# Reading a minibinder's interface with a PDZ domain

The target, a PDZ domain-containing protein from Clupeocephala: MVSPLRKFYFSLCYPDLGLPATNQNWPEAFGFRLGGTGPSYILSVVEGSSAYLAGLQPGDQVVDIEGQDVTNLSTPALIALAQTLKTVPPSIGVVSRIEQVS

The starting minibinder, 84 residues long: SEAERESLRVLRRRANERIERVERRREEAEREAEREGVPRARPAAMVRIIREGGRYVLVTDLYLVDPGGENATYLLRVFRRVQQ

Here is the predicted structure of the unmutated complex.
Amino acid sequence: MVSPLRKFYFSLCYPDLGLPATNQNWPEAFGFRLGGTGPSYILSVVEGSSAYLAGLQPGDQVVDIEGQDVTNLSTPALIALAQTLKTVPPSIGVVSRIEQVS
Amino acid sequence: SEAERESLRVLRRRANERIERVERRREEAEREAEREGVPRARPAAMVRIIREGGRYVLVTDLYLVDPGGENATYLLRVFRRVQQ
């Protein structure tokens, strides 16, 4: 969607489908928040955002950004790295555990 | 292996949920565009399960498709695997 989303009303399902011009406000401007002190995990995901539609879920561990293994980075270091990347937004690799049924 | 089969089941379920979720959003955007009389870009996704390094990986590529359907802008790629 190559349009200025600020000029168009979308349902709550598409609040941030336009892209920020830079990664300077990654990850929050892209619809999710990170937790943990390293390794980083997805703390929350804004419903209707690009992150939500692409399938990020709370509890996912972030292991890769643009092909770089970030498993051993602190969350501030991961955010700093993401903000230097040329691709907006950067691709993200995540890991989930097999769910336990109790 | 049993772990690989369980991983594939989990990823298939996630893939189906992604497809359904994106399709609903696309349909909503189409209805909003028609109601407002203004062309709107729509979300679209490619969802696939591949093998990488002996493991199953779910790849989701999210895009926006311009109203004319000619151009798509990459919004986000997420790949997911299940860790044991």
């Amino acid at each position: 969607m190559v349009s200025p989303l600020r000029k168009f009303y979308f349902s709550l399902c598409y609040p941030d489908l336009g892209l920020p011009a830079t990664n300077q406000n990654w990850p929050e401007a892209f619809g999710f928040r990170l937790g943990g002190t390293g390794p980083s995990y997805i703390l929350s995901v804004v419903e209707g955002s690009s992150a939500y539609l692409a399938g990020l879920q709370p509890g996912d561990q972030v292991v890769d950004i643009e092909g770089q293994d970030v498993t051993n980075l602190s969350t501030p270091a991961l955010i700093a790295l993401a903000q230097t990347l040329k691709t907006v937004p950067p691709s993200i690799g995540v890991v989930s555990r097999i769910e336990q049924v109790s | 292996s049993e772990a690989e089969r369980e991983s594939l089941r989990v990823l298939r379920r996630r893939a189906n949920e992604r497809i359904e979720r994106v399709e609903r959003r696309r349909e909503e955007a189409e209805r909003e565009a028609e109601r407002e009389g203004v062309p709107r870009a729509r979300p679209a996704a490619m969802v696939r399960i591949i093998r990488e390094g002996g493991r199953y990986v779910l790849v989701t590529d999210l895009y926006l498709v311009d109203p004319g359907g000619e151009n798509a802008t990459y919004l986000l790629r997420v790949f997911r695997r299940v860790q044991q």

The binder's third strand pairs, backbone to backbone, with target I92, V94 and S96. Its first helix and second strand cover the target helix at S50–A54, and other side chains reach a target loop carrying Y14, L17 and L19.

Nothing here is measured in a lab: structures and outcomes alike are computed. Each round edits the parent sequence, meaning the best design so far, and is compared with it. Residues belong to the binder unless marked as the target's.

## Round 1

E28 grazes target Y14 from the first helix, while V82 rests on target I98 from the third strand. Is E28→Q with V82→R positive, negative or null for affinity?

Prediction: Strongly negative, most likely. No reliable binding pose emerges. A charged arginine may suit target I98 poorly, but the edits are not tested separately. The parent sequence stays.

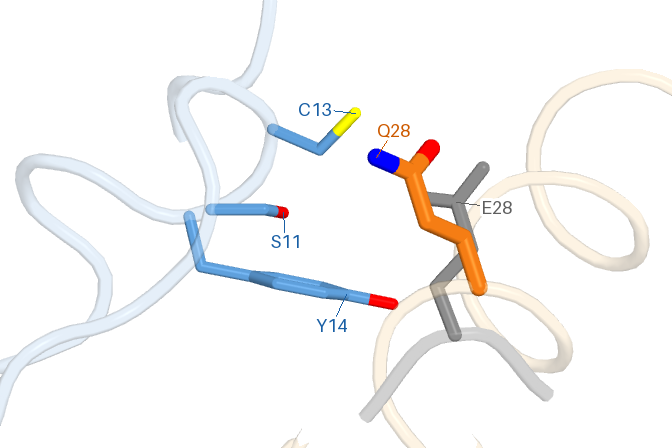
E28→Q overlaid on the parent pose near target C13 and Y14, with the old side chain gray, the new one orange and target residues blue. Dashes in these pictures mark polar contacts in a single prediction; a bond that most other predictions lack is treated as absent in the text.

## Round 2

In the third strand, L75 touches target L19, and Q83 meets target V95 and the backbone of target S96. Would L75→I with Q83→R help or hurt the interaction?

Prediction: Hurt, badly. The complex becomes uncertain, and both edits are dropped. Altered branching or added charge could be responsible.

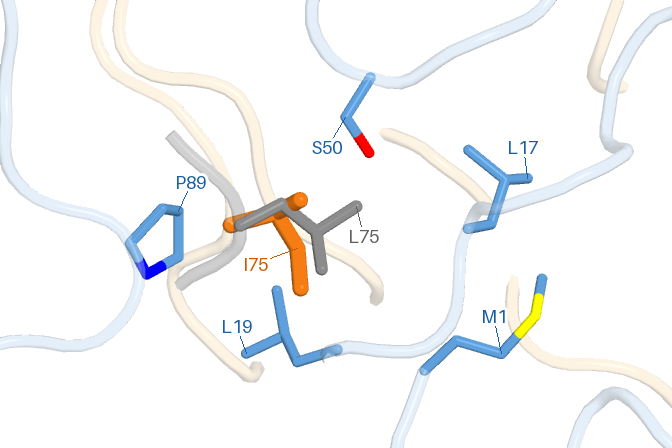
L75→I overlaid on the parent pose near target L17 and L19.

## Round 3

Helical R21 hydrogen-bonds to the backbone of target Y52. On the third strand, T73 brushes target M1 and V78 sits against target A54 and L56. Can you tell whether R21→I, T73→L and V78→W together improve or worsen binding?

Prediction: They worsen it greatly. The binder cannot be placed with confidence, and none is kept. Tryptophan may be too bulky here, and isoleucine cannot supply arginine's side-chain hydrogen bond.

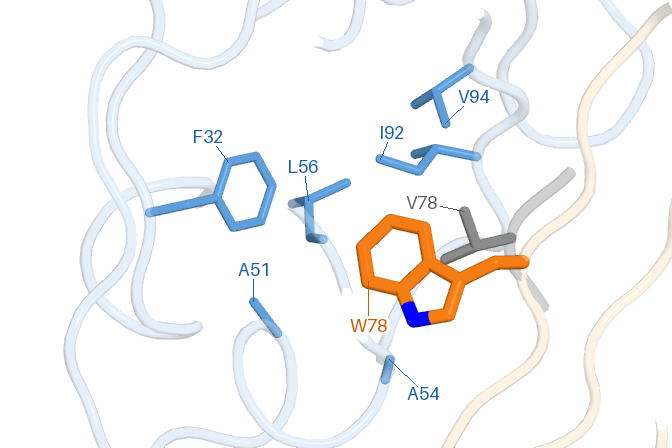
V78→W among target A54, L56 and I92.

## Round 4

First-strand P43 lies against target Y14 and L53, and second-strand L64 against target L17. With P43→I and L64→F, would the binder lose grip?

Prediction: Yes, its grip would loosen sharply. No dependable arrangement is found, perhaps because the larger side chains crowd the target loop. The parent sequence stands.

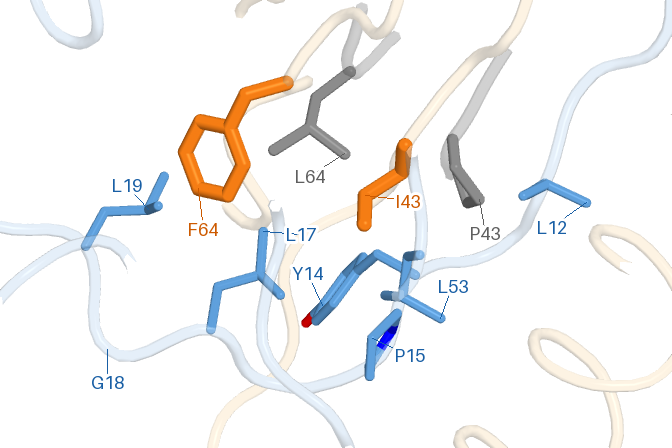
P43→I and L64→F beside target Y14, L17 and L53.

## Round 5

V38 sits in a loop, without lasting target contact. Is V38→L worth synthesizing for tighter binding?

Prediction: No, it probably binds far worse. The variant has no convincing pose and is set aside. The contacts do not explain why.

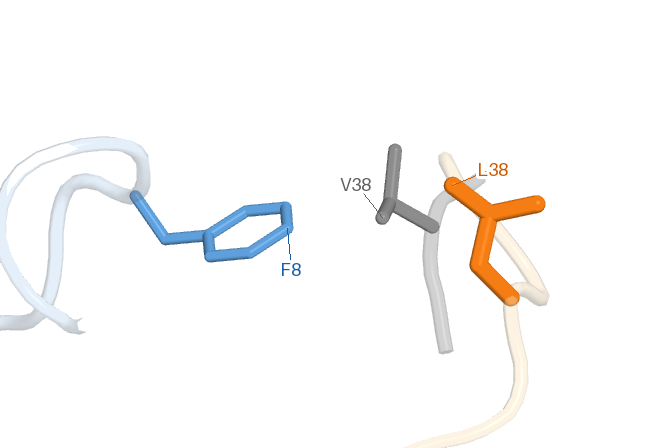
V38→L overlaid on the parent pose near target F8.

## Round 6

T73, early in the third strand, only skims target M1. How does T73→P rate for affinity: positive, negative or null?

Prediction: Very negative, most likely. The binder's placement is unresolved, and threonine stays. Proline lacks a backbone NH and restricts the chain, so it may distort the strand that pairs with the target.

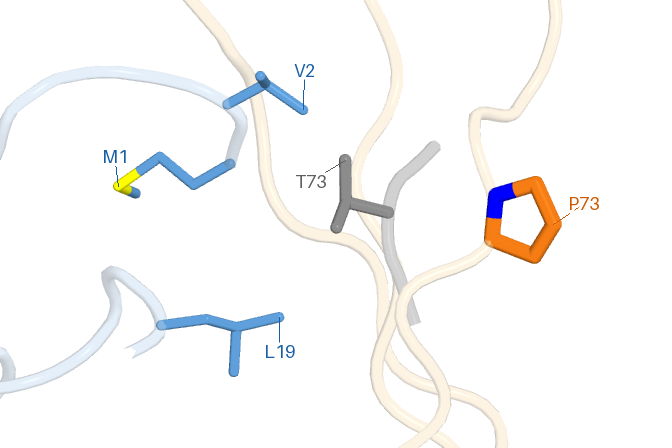
T73→P overlaid on the parent pose near target M1 and L19.

## Round 7

L64 reaches from the second strand to target L17. Would L64→V help or hurt the interaction?

Prediction: Hurt. The binder shifts, and V64 holds no consistent contact. Valine is also hydrophobic but probably too short to span the gap, so leucine remains.

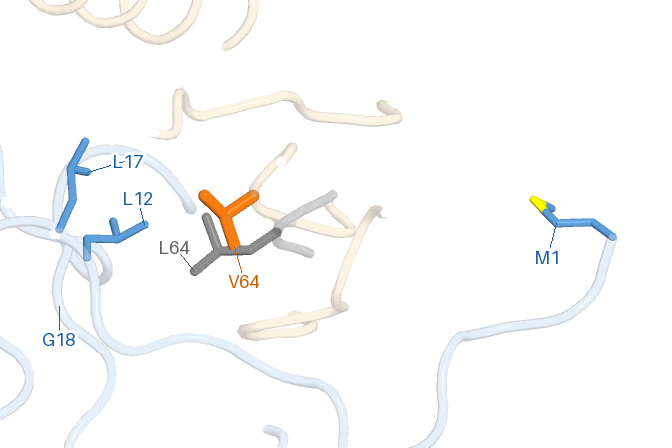
L64→V near target L17 and G18.

## Round 8

L64 touches target L17, and Q83 meets target V95 and S96. Third-strand R80 forms a salt bridge with target D60, hydrogen-bonds to the backbone of target G55 and leans on target V94. Do L64→D, R80→K and Q83→M improve or worsen binding?

Prediction: They worsen it. There is no trustworthy pose, and the edits are discarded. Aspartate puts charge beside a hydrophobic partner, and lysine may not bridge two polar partners as arginine does; either could contribute.

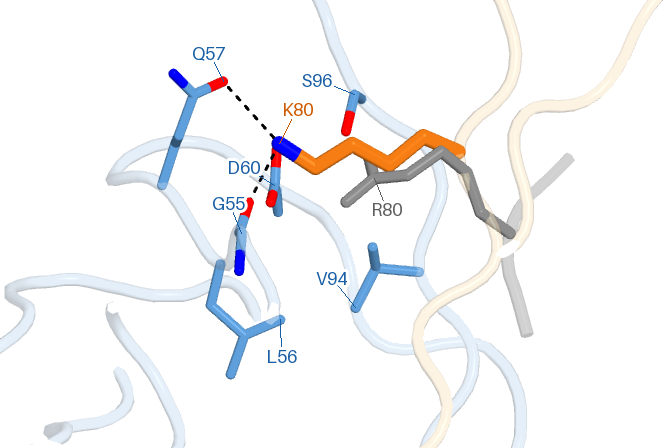
R80→K near target G55, D60 and V94.

## Round 9

R14, on the first helix, hydrogen-bonds to target Q57 and forms a salt bridge with target E99. If the R14→T variant were made, would it lose grip?

Prediction: No, its grip stays about the same. T14 makes no regular contact. As the binder shifts, P43 leaves target Y14 and R80 gains a hydrogen bond to target S96, which may offset the losses. The parent sequence is retained.

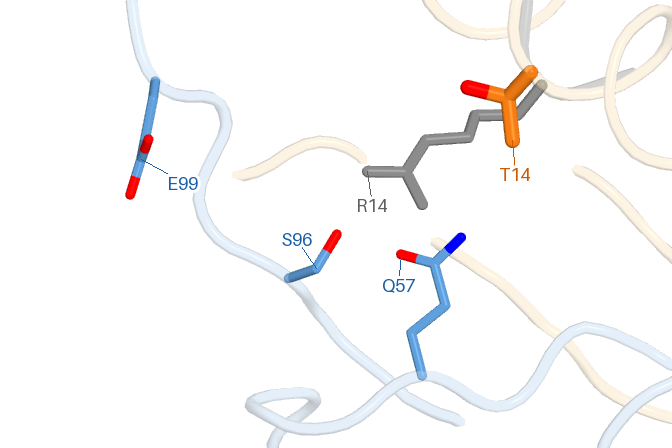
R14→T near target Q57 and E99.

## Round 10

Third-strand R77 lies against target S91 and pairs with the backbone of target I92. Is R77→T worth making if the goal is tighter binding?

Prediction: No, it probably binds much worse. No clear pose results, and arginine stays. Threonine generally suits strands and can make the same backbone bonds, so arginine's length or charge may matter.

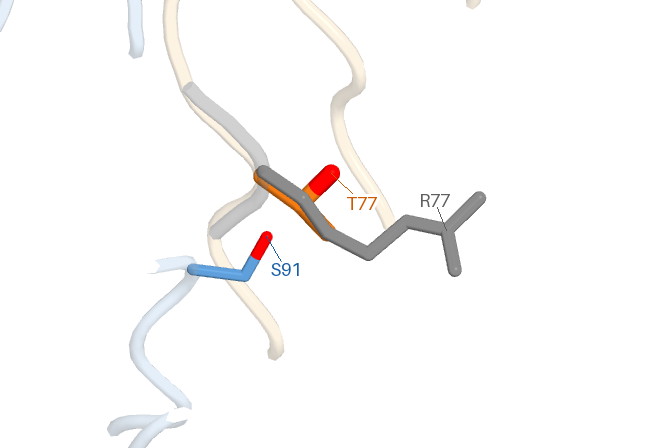
R77→T beside target S91.

## Round 11

Helical R25 contacts target C13 and L53 and has a backbone hydrogen bond to target Y14. Loop residue R40 touches target F10. Is R25→A with R40→H positive, negative or null for affinity?

Prediction: Strongly positive, most likely. A25 keeps only target L53, while H40 has no stable partner. In the shifted pose, R18 hydrogen-bonds to the backbone of target L53, and P43 leaves target Y14. A smaller residue at 25 may let the helix settle better, though neither edit is isolated. Both enter the parent sequence.

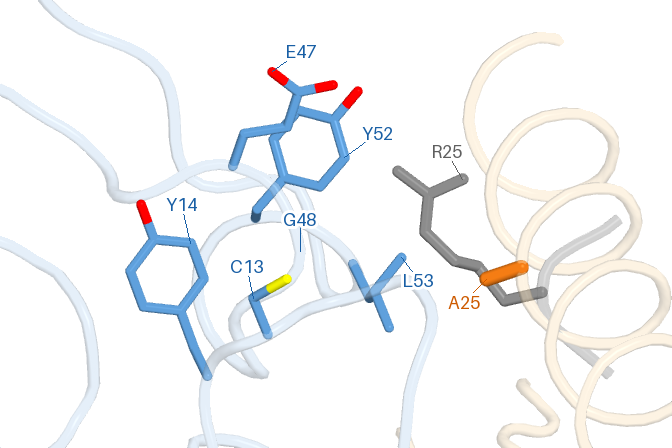
R25→A near target C13, Y14 and L53.

## Round 12

Besides that hydrogen bond, helical R18 now lies along target L53, A54 and G55. Would R18→A help or hurt the interaction?

Prediction: Help. A18 scarcely reaches target L53, but the binder moves. A25 gains a backbone hydrogen bond to target Y14, V38 meets target Y9, and L64 meets target F10, while V78 loses target A54 and F79 loses target G93. Removing bulk plausibly allows a better overall fit. The edit carries forward.

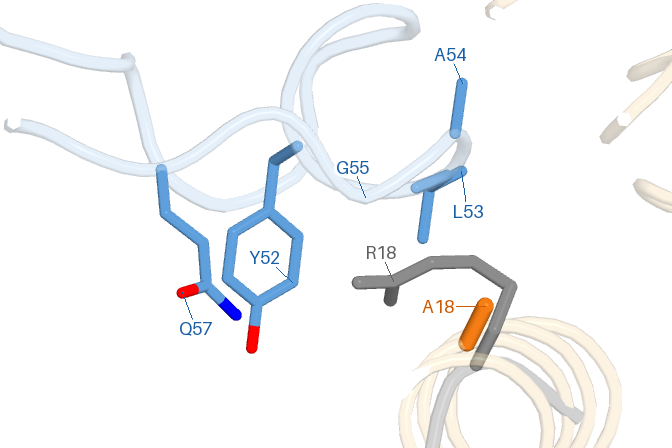
R18→A near target L53, A54 and G55.

## Round 13

R21 rests on target Y52 and bonds to its backbone, and loop residue A41 grazes target Y9 and Y14. R81 forms a salt bridge with target D64 and backbone bonds with target V94 and S96. Can you tell whether R21→Y, A41→F and R81→Y improve or worsen binding?

Prediction: They worsen it severely. Y21 contacts target Y52 and L53, F41 target Y9, and Y81 target V63 and V95. However, the salt bridge disappears, along with these positions' hydrogen bonds to target Y52 and S96 and A25's to target Y14. Aromatic packing seemingly fails to repay those polar losses. None is kept.

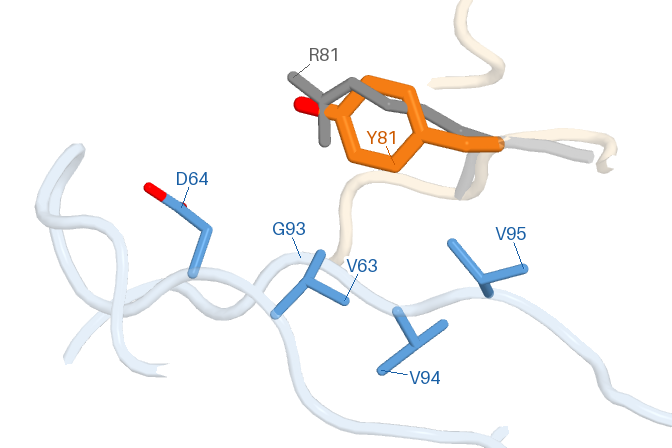
R81→Y near target V63, D64 and V95.

## Round 14

H40 now touches target Y9. On the third strand, Y74 lies against target P89 and bonds to its backbone, while F79 touches target S91 and pairs with target I92 and V94. With H40→R, Y74→L and F79→R, would the binder lose grip?

Prediction: No, its grip would tighten. R79 preserves the pairing and adds a salt bridge to target D64. L74 still touches target P89 without the hydrogen bond, and R40 has no settled contact. R21 gains target L53 and L75 gains target L17 and G18, while A25 and A29 lose target Y14 and V38 loses target Y9. The new charge pair is a plausible but unproven cause. All three edits carry forward.

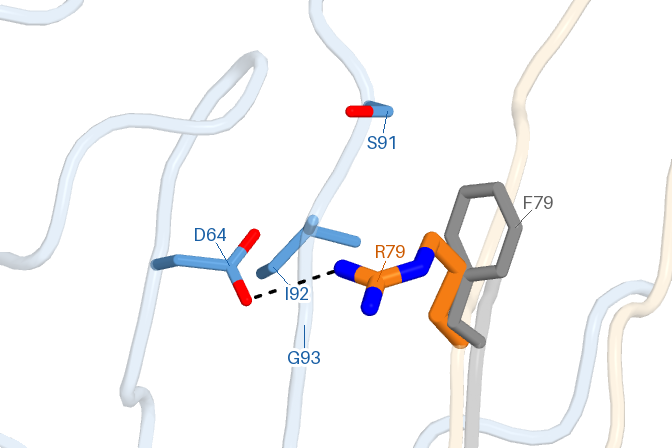
F79→R near target D64, S91 and I92.

## Round 15

Helical E28 makes only glancing contact with target Y14. Is E28→W worth synthesizing for tighter binding?

Prediction: Probably not; binding looks unchanged. W28 and A25 both settle against target Y14, but this packing may be too peripheral to count. The parent sequence stays.

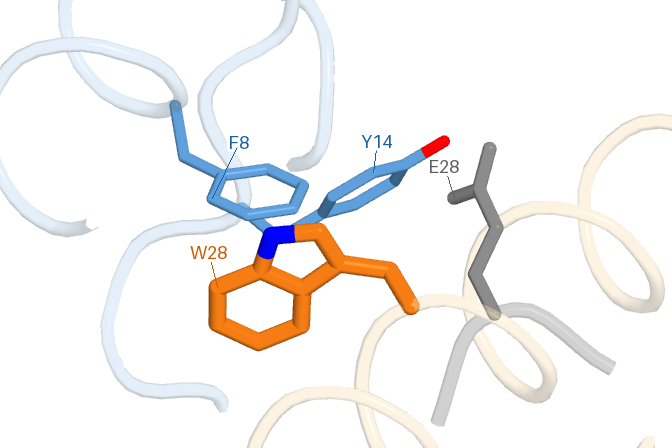
E28→W near target F8 and Y14.

## Round 16

The same E28 still just brushes target Y14. How does E28→D rate for affinity: positive, negative or null?

Prediction: Null, most likely. D28 touches target Y9 and Y14 and hydrogen-bonds to the latter, while L75 loses target L17. With a large aromatic and a short acid both neutral, the position appears tolerant. Glutamate remains.

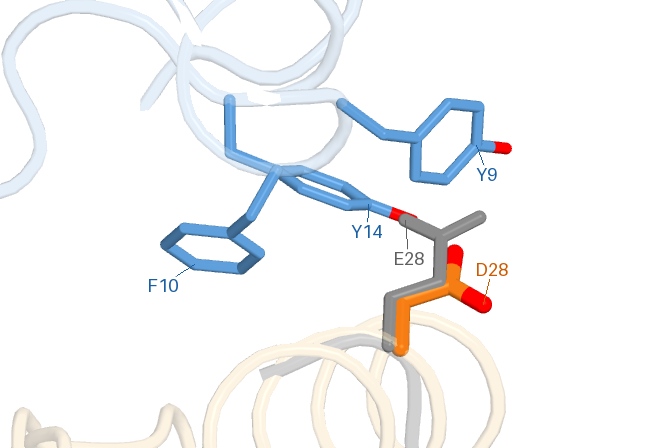
E28→D near target Y9 and Y14.

## Round 17

Helical R13 has no persistent target contact, P43 now rests on target L17, and R79 holds target D64 alongside its backbone pairing. Would R13→V, P43→G and R79→K help or hurt?

Prediction: Hurt, by a wide margin. K79 keeps the pairing but lacks the salt bridge, G43 bonds to the backbone of target F10, and V13 stays unengaged. The shifted binder gains contacts with target F8, L56 and Q57, but R21, L74 and L75 lose target L53, P89 and L17, respectively. The missing charge pair and glycine's flexibility may both contribute. The edits are dropped.

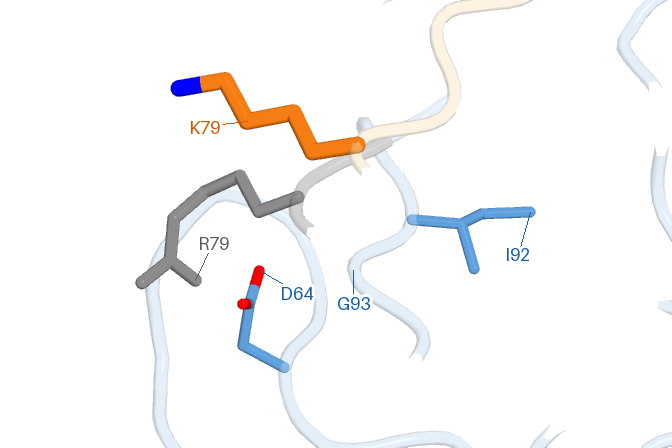
R79→K near target D64 and I92.

## What does this target want from a binder?

The best design carries R18→A, R25→A, Y74→L and F79→R, and is predicted to bind far better than the start.

Its sequence: SEAERESLRVLRRRANEAIERVERAREEAEREAEREGVPRARPAAMVRIIREGGRYVLVTDLYLVDPGGENATLLLRVRRRVQQ

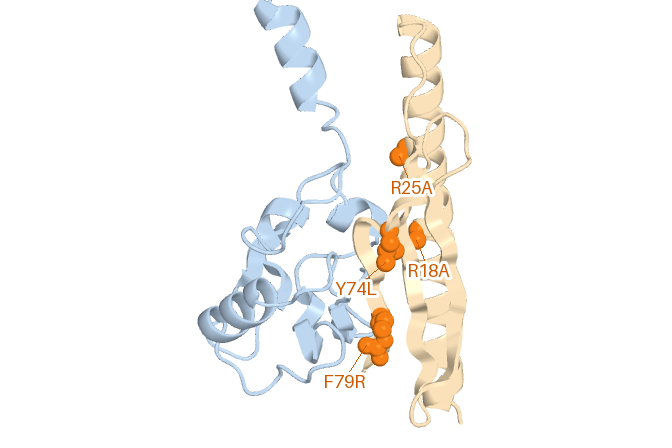
The final complex, with the target pale blue, the binder pale orange and side chains that differ from the start as orange spheres.

The predictions favor an intact strand at binder positions 77–83, paired with target I92–I98. Arginine suits the nearby acids, with R79 facing target D64 and R80 facing target D60. It also fares far better than threonine at 77.

They favor moderately sized hydrophobic side chains next to that strand: L62 and L76 on the target helix, V78 on target L56 and I92, L64 and L75 on target L17, and L74 on target P89. On the binder helix, they favor alanine at 18 and probably 25, with R21 bonding to target Y52. Positions 14 and 28 look more forgiving.

The predictions argue against proline at 73, valine at 64 and, for unclear reasons, leucine at 38. Less certainly, since those edits come in groups, they discourage extra bulk at 78, replacing P43, and trading the interface arginines for aromatics or lysine.